# Reading a Helical Binder Against a Bacterial Regulator

Our target is the glycerol operon regulatory protein, a bacterial regulator of genes for glycerol use. Here is the chain we work with, numbered from its first residue.

Target sequence: MTSTSNRQAGTAESVGTAVRTVRVLAALADADGRIGVGALAERLELATSTVHRILQLLKQEGFVAEEDDTRQYHVGPEFYRVAARVVASLDVVELARPHVQDLADQFDESVLFALYHEESRSLSFAVRADGTKALQYRIDLNRPLSLVWGASGKAILAWLPELEILEILRQEKPSPATGEELPSRGELFAELERVRSTGYAVTGGEKLPEARGIAAPVFGPAGVVGCLCLTSPKDRTPNRSIPAIGVAVQAKAAALSRELGTRPRPE

The site lies mostly on helices near the end of the chain, running from Asn239 to Arg258. Gln106 and Phe107 join from an earlier helix, and Ser197 to Tyr200 and Pro264 line the edges. It is a mixed surface: nonpolar patches around Pro243, Ala244, Val247 and Ala248, with basic residues Arg240, Lys252 and Arg258 among them.

The binder is a small protein of 83 residues, and its first two helices face the target.

Starting binder sequence: MSDEILQIAKRALQSALEYGDDDDDIFDEEDFLEMLEEIKEVFLKELKDNDGDDTEEIAEEYQKLMKEVFKEFLEAKKKKKKQ

This is the structural model for those sequences.
Amino acid sequence: MTSTSNRQAGTAESVGTAVRTVRVLAALADADGRIGVGALAERLELATSTVHRILQLLKQEGFVAEEDDTRQYHVGPEFYRVAARVVASLDVVELARPHVQDLADQFDESVLFALYHEESRSLSFAVRADGTKALQYRIDLNRPLSLVWGASGKAILAWLPELEILEILRQEKPSPATGEELPSRGELFAELERVRSTGYAVTGGEKLPEARGIAAPVFGPAGVVGCLCLTSPKDRTPNRSIPAIGVAVQAKAAALSRELGTRPRPE
Amino acid sequence: MSDEILQIAKRALQSALEYGDDDDDIFDEEDFLEMLEEIKEVFLKELKDNDGDDTEEIAEEYQKLMKEVFKEFLEAKKKKKKQ
């Protein structure tokens, strides 16, 4: 028996063939269309002969296809079939649960995951975790709620097409809980631009008097699918703490987005 | 993931300068420094949780930017006091 598994390559190629194969597949999937052996080898810091051998094995299994006239490679039909079945089985609610719990533990406040419902132009909270002090807030799960009132709605709205935002605003009424009037189109779009710029939405008192919401969007491959939101009393969330909470909520939302197969946003 | 966490923290630092525009008189130097330290603490936790290769370099880059943002706050405070 050899002395250790750590004696494979002494360079960036120190990982085994199985890991290199996965990395070749991932790099091919991330490529913008088709890619050649040389470019793949450069990206992966592997020898071209190594990458070519792996591509031929993957081609035999239908995970990779080669263009005859350019000798470039792209994702094959078997990889597409496997990925489609995996995507069909994703449970975004269960993927969100650990992130919701981590945030609630970190800040000792209530944290929620909301799903955006495109057809009804609404959101509903699907996951909730409470800190030890947060039990006073009643937030019903699985109820459709307006996108206009609250940080959760604004974290989603900021990433919808402009025509959809206008239609949502046109359909809304003043808050039935507070009597607050709808923002003007200009006020809303300015607020949403700030949300896009910072990456999170902050609101106070729109749903619950004396409460503050801090929410960041969660993305799937086709666009925004929901948000993570921390809800707390204003007196426990002074203004100086908001950016730090925003960083935490954004970071967890980004991690969930990556689990849903979303590439990082371009800057 | 480490680069994404850094970009999130950078945006938070930049937005921190705009945070008290409507209420400058009660957002003093100590409050601002506490805000920056809270951002730093969360940033470092998220960086550690995501196991990046360049964590020390990324943390140093963040620290330099944090110092620059604090200097900008002090300069803006002086301009408003002068008016």
């Amino acid at each position: 028996m050899t002395s250790t598994s750590n004696r494979q390559a002494g360079t960036a190629e120190s990982v085994g063939t199985a890991v290199r194969t996965v990395r070749v597949l991932a790099a091919l999937a991330d490529a913008d269309g088709r890619i050649g052996v040389g470019a793949l080898a450069e990206r992966l810091e592997l020898a071209t002969s190594t990458v070519h051998r792996i591509l031929q094995l993957l081609k035999q299994e239908g995970f990779v296809a080669e263009e005859d006239d350019t000798r470039q490679y792209h994702v094959g039909p078997e990889f597409y079939r496997v990925a489609a079945r995996v995507v069909a089985s994703l449970d975004v609610v269960e993927l969100a649960r650990p992130h919701v719990q981590d945030l609630a533990d970190q800040f000792d406040e209530s944290v929620l995951f909301a799903l955006y419902h495109e057809e009804s132009r609404s959101l509903s909270f699907a996951v909730r975790a409470d800190g030890t002090k947060a039990l006073q807030y009643r937030i019903d799960l699985n109820r459709p709620l307006s996108l206009v009132w609250g940080a959760s709605g604004k974290a989603i709205l900021a990433w919808l097409p402009e025509l959809e935002i206008l239609e949502i605003l046109r359909q809304e009424k003043p808050s039935p809980a507070t009597g607050e009037e709808l923002p003007s189109r200009g006020e809303l779009f300015a607020e949403l631009e700030r949300v896009r710029s910072t990456g999170y939405a902050v609101t106070g008192g729109e749903k619950l008097p004396e409460a503050r919401g801090i929410a960041a969007p969660v993305f799937g491959p086709a666009g925004v699918v929901g948000c993570l939101c921390l809800t707390s009393p204003k007196d426990r969330t002074p203004n100086r703490s908001i950016p730090a909470i925003g960083v935490a909520v954004q970071a967890k939302a980004a991690a969930l987005s990556r689990e849903l197969g979303t590439r990082p946003r371009p800057e | 993931m480490s680069d994404e966490i850094l970009q999130i923290a950078k945006r938070a630092l930049q937005s921190a300068l705009e945070y008290g525009d409507d209420d400058d008189d009660i957002f003093d130097e100590e409050d601002f420094l506490e805000m920056l330290e809270e951002i730093k603490e969360v940033f470092l936790k998220e960086l550690k949780d995501n196991d990046g290769d360049d964590t020390e370099e990324i943390a140093e880059e963040y620290q330099k930017l944090m110092k620059e943002v604090f200097k900008e706050f002090l300069e803006a405070k002086k301009k408003k006091k002068k008016q």

Everything we say about structure or binding here is computed: the complexes are predicted, and the variants are judged on their modelled interfaces, not measured in a laboratory. Each variant begins from the working design, the best one so far.

## 1. Positions 38, 39 and 46

Q: With aspartate in place of Glu38, methionine in place of Ile39 and arginine in place of Glu46, is the variant predicted to improve on the working design?

A: No, it is a large step backward, and the working design stays. All three positions lie on helix 2. Glu38 hydrogen-bonds to the target's Ser241, Ile39 rests against Pro243 and Ala244, and Glu46 touches Ala251 and forms a salt bridge with Lys252. The variant gives no trustworthy placement, so its new contacts can't be read. One plausible contributor is Arg46, whose positive charge would face the positive Lys252, but the three replacements can't be separated.

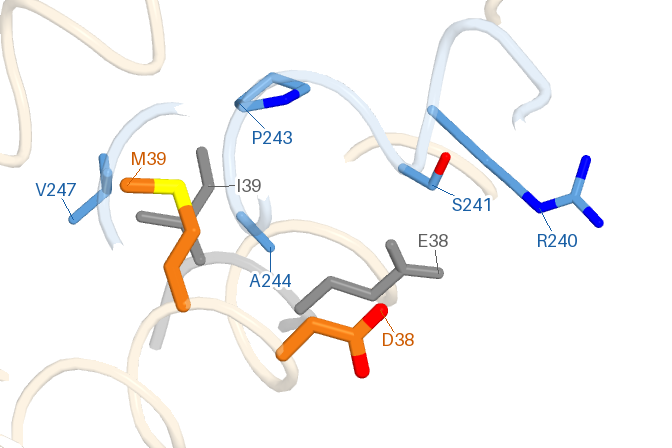
Close-up of methionine at 39 and aspartate at 38, new side chains in orange and old in gray, with the target's Arg240, Ser241, Pro243, Ala244 and Val247 in blue. The close-ups each come from a single predicted structure, whose polar contacts are dashed; some don't hold up in repeat predictions, and the text doesn't count them.

## 2. Positions 34 and 38

Q: Does putting valine in place of Glu34 and aspartate in place of Glu38 sacrifice predicted binding strength?

A: No, predicted strength is about the same, and the working design is kept. On helix 2, Glu34 pairs its negative charge with the target's Arg240. Valine has no charge to offer and makes no steady contact. Asp38, one carbon shorter than glutamate, loses Ser241 and only grazes Ala244. Since so much contact goes at so little predicted cost, we may infer that neither polar link contributes much here.

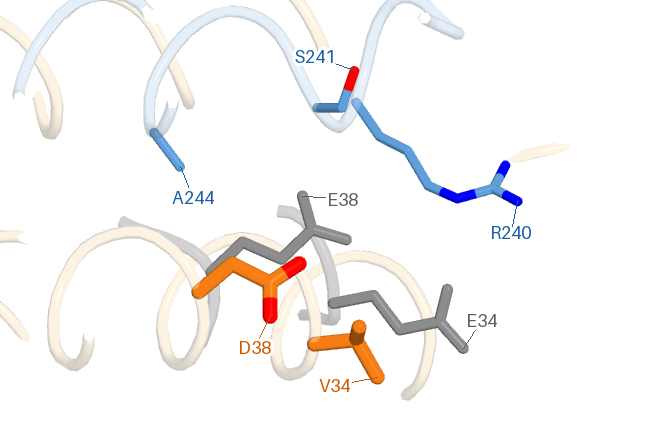
Close-up of aspartate at 38 and valine at 34, with the target's Arg240, Ser241 and Ala244.

## 3. Positions 21 and 70

Q: How would binding shift if the binder took on glutamate in place of Asp21 and lysine in place of Phe70?

A: It would probably not shift, so nothing is carried forward. Asp21 sits on helix 1 and Phe70 on helix 3, and neither position has a steady target contact before or after. Tyr19 does lose its contact with the target's Ile242, with little predicted consequence. The likely reason for the even result is simply that both replacements sit away from the interface.

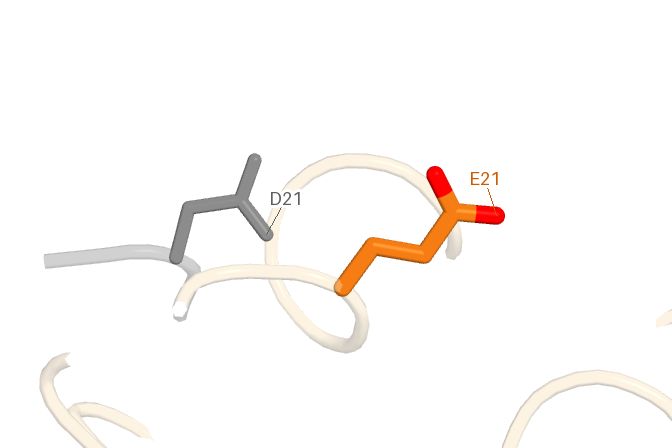
Close-up of glutamate at 21, the old binder laid onto the new pose, with no target residue close enough to be drawn.

## 4. Positions 1, 38 and 42

Q: Describe the change in predicted affinity when glutamate takes the place of Met1, tyrosine that of Glu38 and leucine that of Val42.

A: Predicted affinity falls sharply, and the working design stands. Met1, in the loop before helix 1, covers the target's Ala254, Ala255 and Arg258; Glu1 holds none of them steadily. On helix 2, Tyr38 gives up Ser241 for Val247 and Ala248, while Leu42 keeps only a slight touch on Ala251 where Val42 met Ala244, Val247 and Ala248. The binder also moves: Arg11 and Ser15 gain contacts around the Thr198 to Tyr200 loop, but Ile8 loses Val247 and Gln250, and Tyr19 loses Pro243. Tyrosine's bulk may help push the helix out of place, though three replacements share the result.

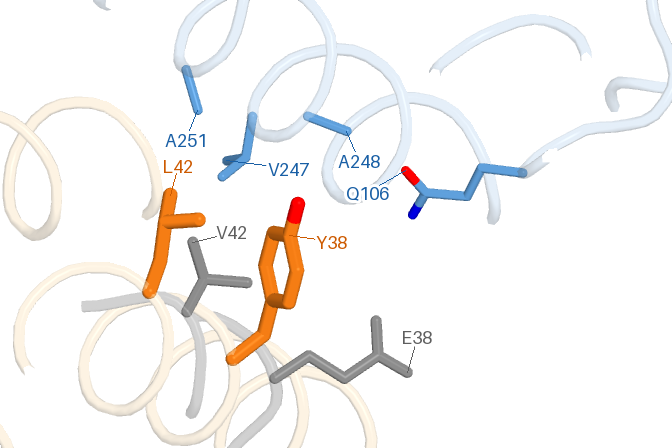
Close-up of tyrosine at 38 and leucine at 42, the old binder laid onto the new pose, with the target's Gln106, Val247, Ala248 and Ala251.

## 5. Positions 8, 11 and 39

Q: I'm curious: do serine in place of Ile8, tyrosine in place of Arg11 and phenylalanine in place of Ile39 leave the target bound more firmly than the working design does?

A: No, much less firmly by prediction, so the working design is unchanged. Ile8, on helix 1, rests on the target's Val247 and Gln250; Ser8 just brushes Thr198. Arg11 trades its hydrogen bond to Gln250 for Tyr11's contact with Ser197. Phe39 still meets Pro243 and adds Val247. The pose shifts, however, and Met1 loses all its contacts. A fair inference is that small, polar serine can't replace isoleucine's nonpolar contact, but the other two replacements may matter as well.

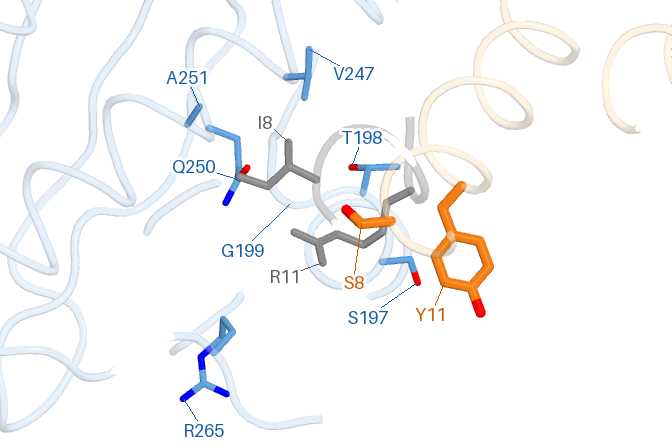
Close-up of tyrosine at 11 and serine at 8, with the target's Ser197, Thr198, Gly199, Val247, Gln250, Ala251 and Arg265.

## 6. Positions 8, 19 and 46

Q: Would a variant with glycine in place of Ile8, threonine in place of Tyr19 and isoleucine in place of Glu46 be predicted to improve on the working design?

A: No, it is a large step backward, and we keep what we have. Gly8 has no side chain and only skims the target's Val247. Tyr19 reaches Asn239, Ile242 and Pro243 from helix 1, whereas Thr19 holds nothing steadily. Ile46 keeps Ala251 but can't form the salt bridge to Lys252. Met1 also loses both alanines, Ala254 and Ala255. Lost nonpolar contact at position 8 is a reasonable suspect, though not an isolated one.

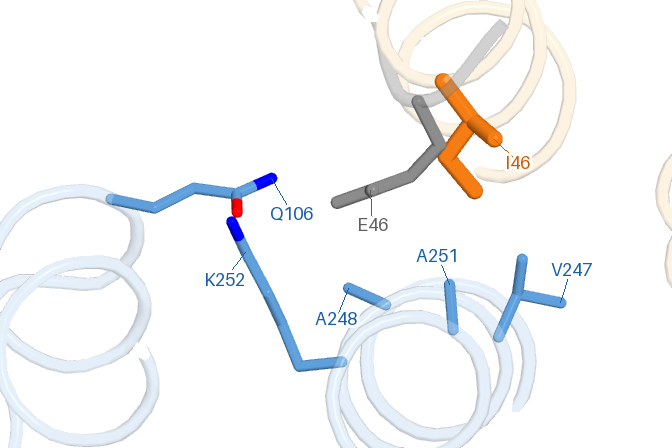
Close-up of isoleucine at 46, with the target's Gln106, Val247, Ala248, Ala251 and Lys252.

## 7. Positions 11, 19 and 34

Q: Does the binder sacrifice predicted strength with lysine in place of Arg11, alanine in place of Tyr19 and lysine in place of Glu34?

A: No, strength is roughly preserved, and the working design remains. That may surprise you. Lys11 has only light contact with the target's Ser197, Thr198 and Gln250, Ala19 reaches nothing steadily, and Lys34 brings a positive charge up to the positive Arg240. The contacts alone would suggest a loss. Perhaps the original side chains at these three positions contribute little to the predicted binding.

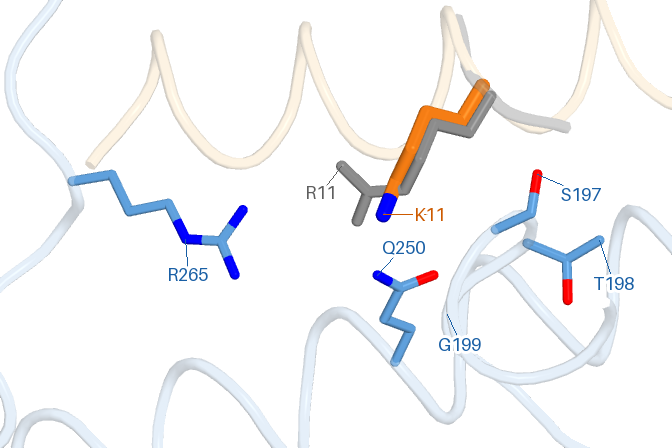
Close-up of lysine at 11, with the target's Ser197, Thr198, Gly199, Gln250 and Arg265.

## 8. Positions 1, 42 and 46

Q: How would binding shift if the binder took on phenylalanine in place of Met1, isoleucine in place of Val42 and lysine in place of Glu46?

A: It would likely weaken a great deal, so the working design holds its place. The model finds no reliable pose, which leaves us only the old contacts: Met1 on the target's Ala254, Ala255 and Arg258, Val42 on Ala244, Val247 and Ala248, and Glu46 paired with Lys252. Lysine at 46 would set like charges against each other, a possible cause that we can't separate from the other two.

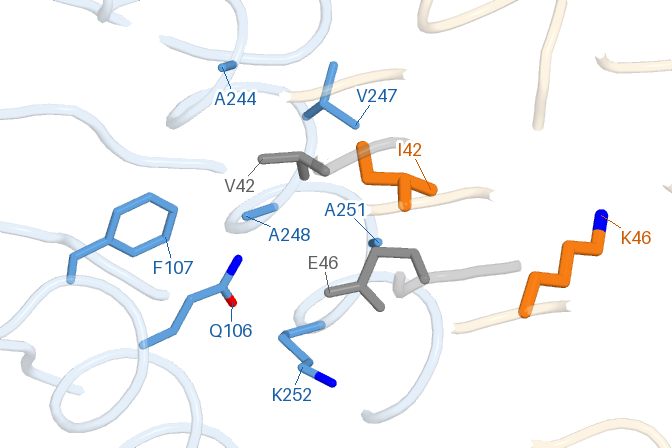
Close-up of isoleucine at 42 and lysine at 46, the variant laid onto the earlier design's pose, with the target's Gln106, Phe107, Ala244, Val247, Ala248, Ala251 and Lys252.

## 9. Positions 19 and 38

Q: Describe the change in predicted affinity when isoleucine takes the place of Tyr19 and serine that of Glu38.

A: Predicted affinity rises, and this variant becomes the working design. Ile19 keeps the target's Pro243 but gives up Asn239 and Ile242. Ser38 loses the link to Ser241 and barely meets Ala244. Nearby, Ala12 gains Pro243, while Glu34 loses its salt bridge with Arg240. On paper, more is lost than gained. One modest inference is that isoleucine, nonpolar and smaller than tyrosine, suits the surface at Pro243; how much Ser38 adds is unknown.

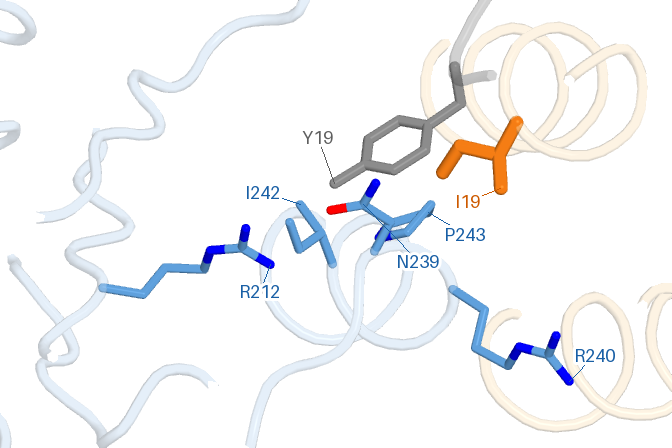
Close-up of isoleucine at 19, with the target's Arg212, Asn239, Arg240, Ile242 and Pro243.

## 10. Positions 11, 49 and 54

Q: Now we start from Ile19 and Ser38. Do asparagine in place of Arg11, glutamate in place of Asp49 and asparagine in place of Asp54 leave the target bound more firmly?

A: No, just about as firmly by prediction, so none is carried forward. In the working design Arg11 now hydrogen-bonds to the backbone of the target's Thr198 and to Gln250. The shorter Asn11 only grazes Ser197 and Thr198. Glu49, on helix 2, keeps the salt bridge with Lys252, and position 54, in a loop, touches nothing steadily either way. The even result fits a conserved charge at 49 and a modest role for Arg11.

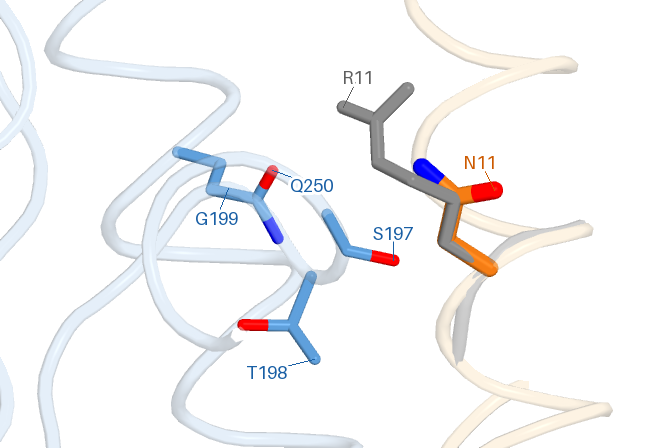
Close-up of asparagine at 11, with the target's Ser197, Thr198, Gly199 and Gln250.

## 11. Positions 15, 46 and 54

Q: Is a variant with histidine in place of Ser15, alanine in place of Glu46 and asparagine in place of Asp54 predicted to improve on the working design?

A: Yes, it is an improvement, and all three replacements are carried forward. Ser15, on helix 1, lightly touches the target's Thr198, Tyr200 and Pro243. His15 instead makes a hydrogen bond to Tyr200 and rests against it. Ala46 gives up the salt bridge with Lys252 and most of its contact with Ala251, while Asn54 still touches nothing. Ile19 also gains Asn239. Histidine's larger, aromatic and polar side chain plausibly suits Tyr200, but the gain belongs to the set.

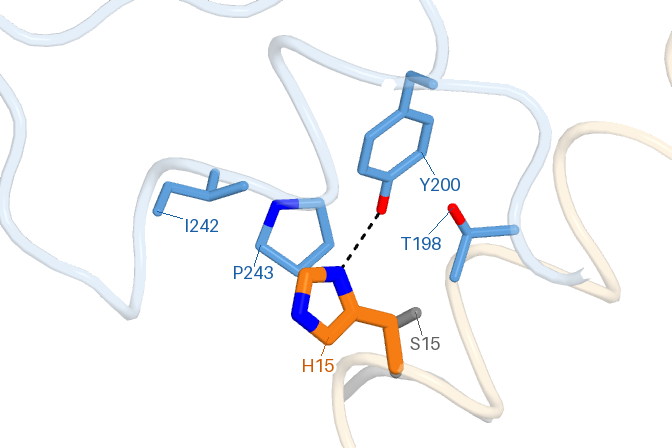
Close-up of histidine at 15, with the target's Thr198, Tyr200, Ile242 and Pro243.

## 12. Positions 11, 38 and 39

Q: Does the new working design sacrifice predicted strength with asparagine in place of Arg11, glycine in place of Ser38 and valine in place of Ile39?

A: No, strength is about level, and the working design stays. Asn11 still meets the target's Thr198 but loses both hydrogen bonds. Gly38, like Ser38, barely reaches Ala244. Val39 keeps Pro243 and Ala244, and Ala16 gains Pro243. Valine is only slightly smaller than isoleucine and just as nonpolar, which probably explains why that contact survives.

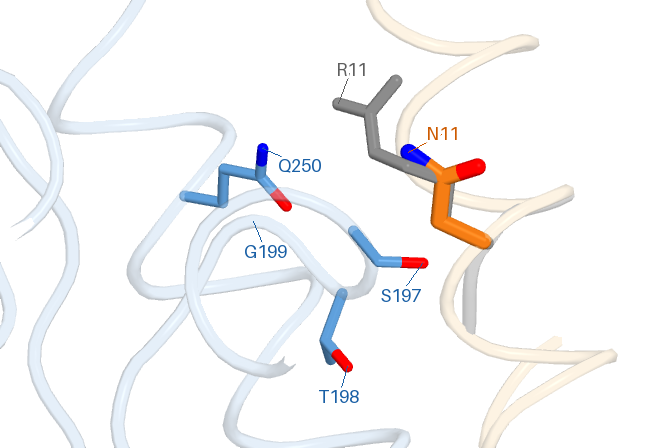
Close-up of asparagine at 11, with the target's Ser197, Thr198, Gly199 and Gln250.

## 13. Positions 39 and 49

Q: How would binding shift with valine in place of Ile39 and glutamate in place of Asp49?

A: It would probably not shift, and neither replacement is kept. Val39 holds the target's Pro243 and Ala244 as isoleucine does, Glu49 retains the salt bridge with Lys252, and Ala16 again picks up Pro243. Both replacements preserve the chemistry of the original, nonpolar for nonpolar and acid for acid, which likely accounts for the tie.

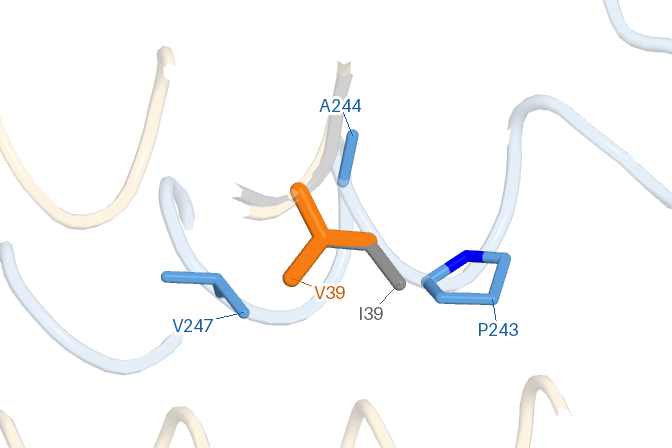
Close-up of valine at 39, the old binder laid onto the new pose, with the target's Pro243, Ala244 and Val247.

## 14. Positions 2, 65 and 66

Q: Describe the change in predicted affinity when glycine takes the place of Ser2, tyrosine that of Leu65 and phenylalanine that of Met66.

A: Predicted affinity holds about steady, so the working design is unaltered. Position 2 is at the start of helix 1, and 65 and 66 are on helix 3. None has a steady contact with the target, before or after. Distance from the interface is the simplest explanation.

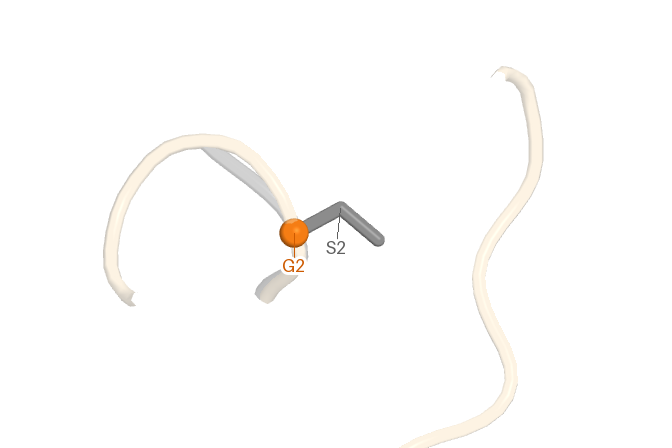
Close-up of glycine at 2, with no target residue close enough to be drawn.

## 15. Positions 4, 16 and 31

Q: Do arginine in place of Glu4, valine in place of Ala16 and valine in place of Asp31 leave the target bound more firmly than the working design does?

A: No, far less firmly by prediction, and the working design stays as it was. Glu4, on helix 1, rests on the target's Pro264; Ala16 lightly touches Pro243; Asp31, on helix 2, forms a salt bridge with Arg240. The variant has no dependable pose, so we can't see what replaces these contacts. Uncharged Val31 could not keep that salt bridge, which may be part of the trouble.

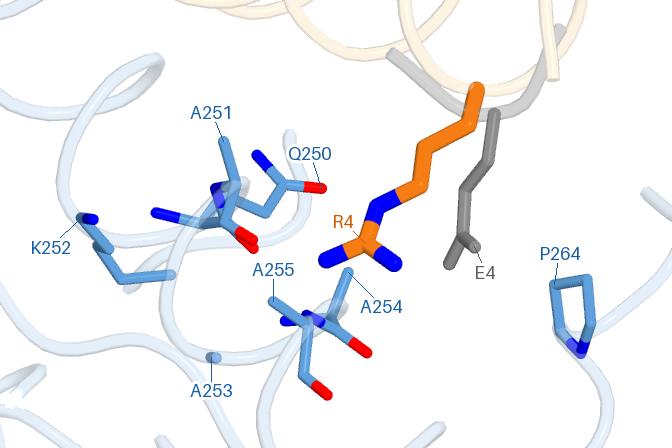
Close-up of arginine at 4, the variant laid onto the earlier design's pose, with the target's Gln250 to Ala255 and Pro264.

## The design we end with

The overall best is the variant from section 11. It differs from the start by Ile19, Ser38, His15, Ala46 and Asn54, and is predicted to bind better than the start.

Final binder sequence: MSDEILQIAKRALQHALEIGDDDDDIFDEEDFLEMLESIKEVFLKALKDNDGDNTEEIAEEYQKLMKEVFKEFLEAKKKKKKQ

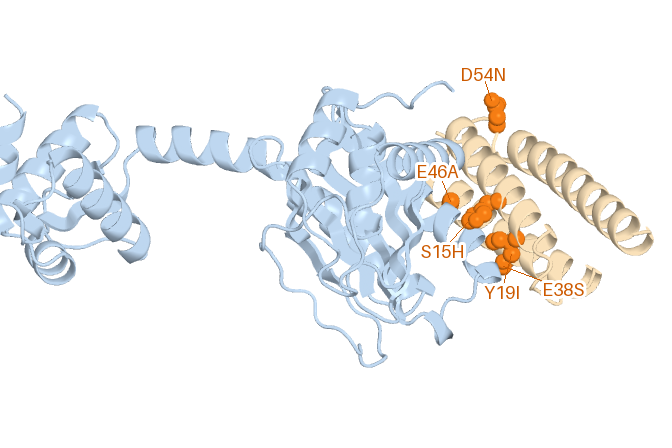
The whole final complex, target in pale blue and binder in pale orange, with the side chains that differ from the start as orange spheres.

## What this target wants from a binder

The predictions favor a nonpolar core: Ile8 on the target's Val247, Gln250 and Ala251, Ile39 on Pro243 and Ala244, and Val42 on Ala244, Val247 and Ala248. Valine also serves at 39. Serine or glycine at 8, methionine or phenylalanine at 39, and leucine or isoleucine at 42 appear only in variants predicted to be far worse, always in company, so treat them as cautions. The same holds for replacing Met1, which covers Ala254, Ala255 and Arg258.

At the edges, the predictions favor isoleucine at 19 and histidine at 15, near Pro243 and Tyr200, though each arrived with other replacements. An acid at 49, aspartate or glutamate, keeps the salt bridge with Lys252. Asp31 pairs with Arg240 and is best left alone until tested singly.

Other positions look forgiving. Lysine or asparagine at 11 costs little, and so do valine or lysine at 34. Small residues at 38 are tolerated in most variants, while tyrosine there comes with a shifted pose and a large predicted loss. At 46, alanine is part of an improvement, whereas arginine, lysine and isoleucine all accompany large losses; avoiding a positive charge beside Lys252 is sensible.

The broader lesson is to protect the nonpolar core, match charges where they meet, and not assume that every extra contact brings a predicted gain.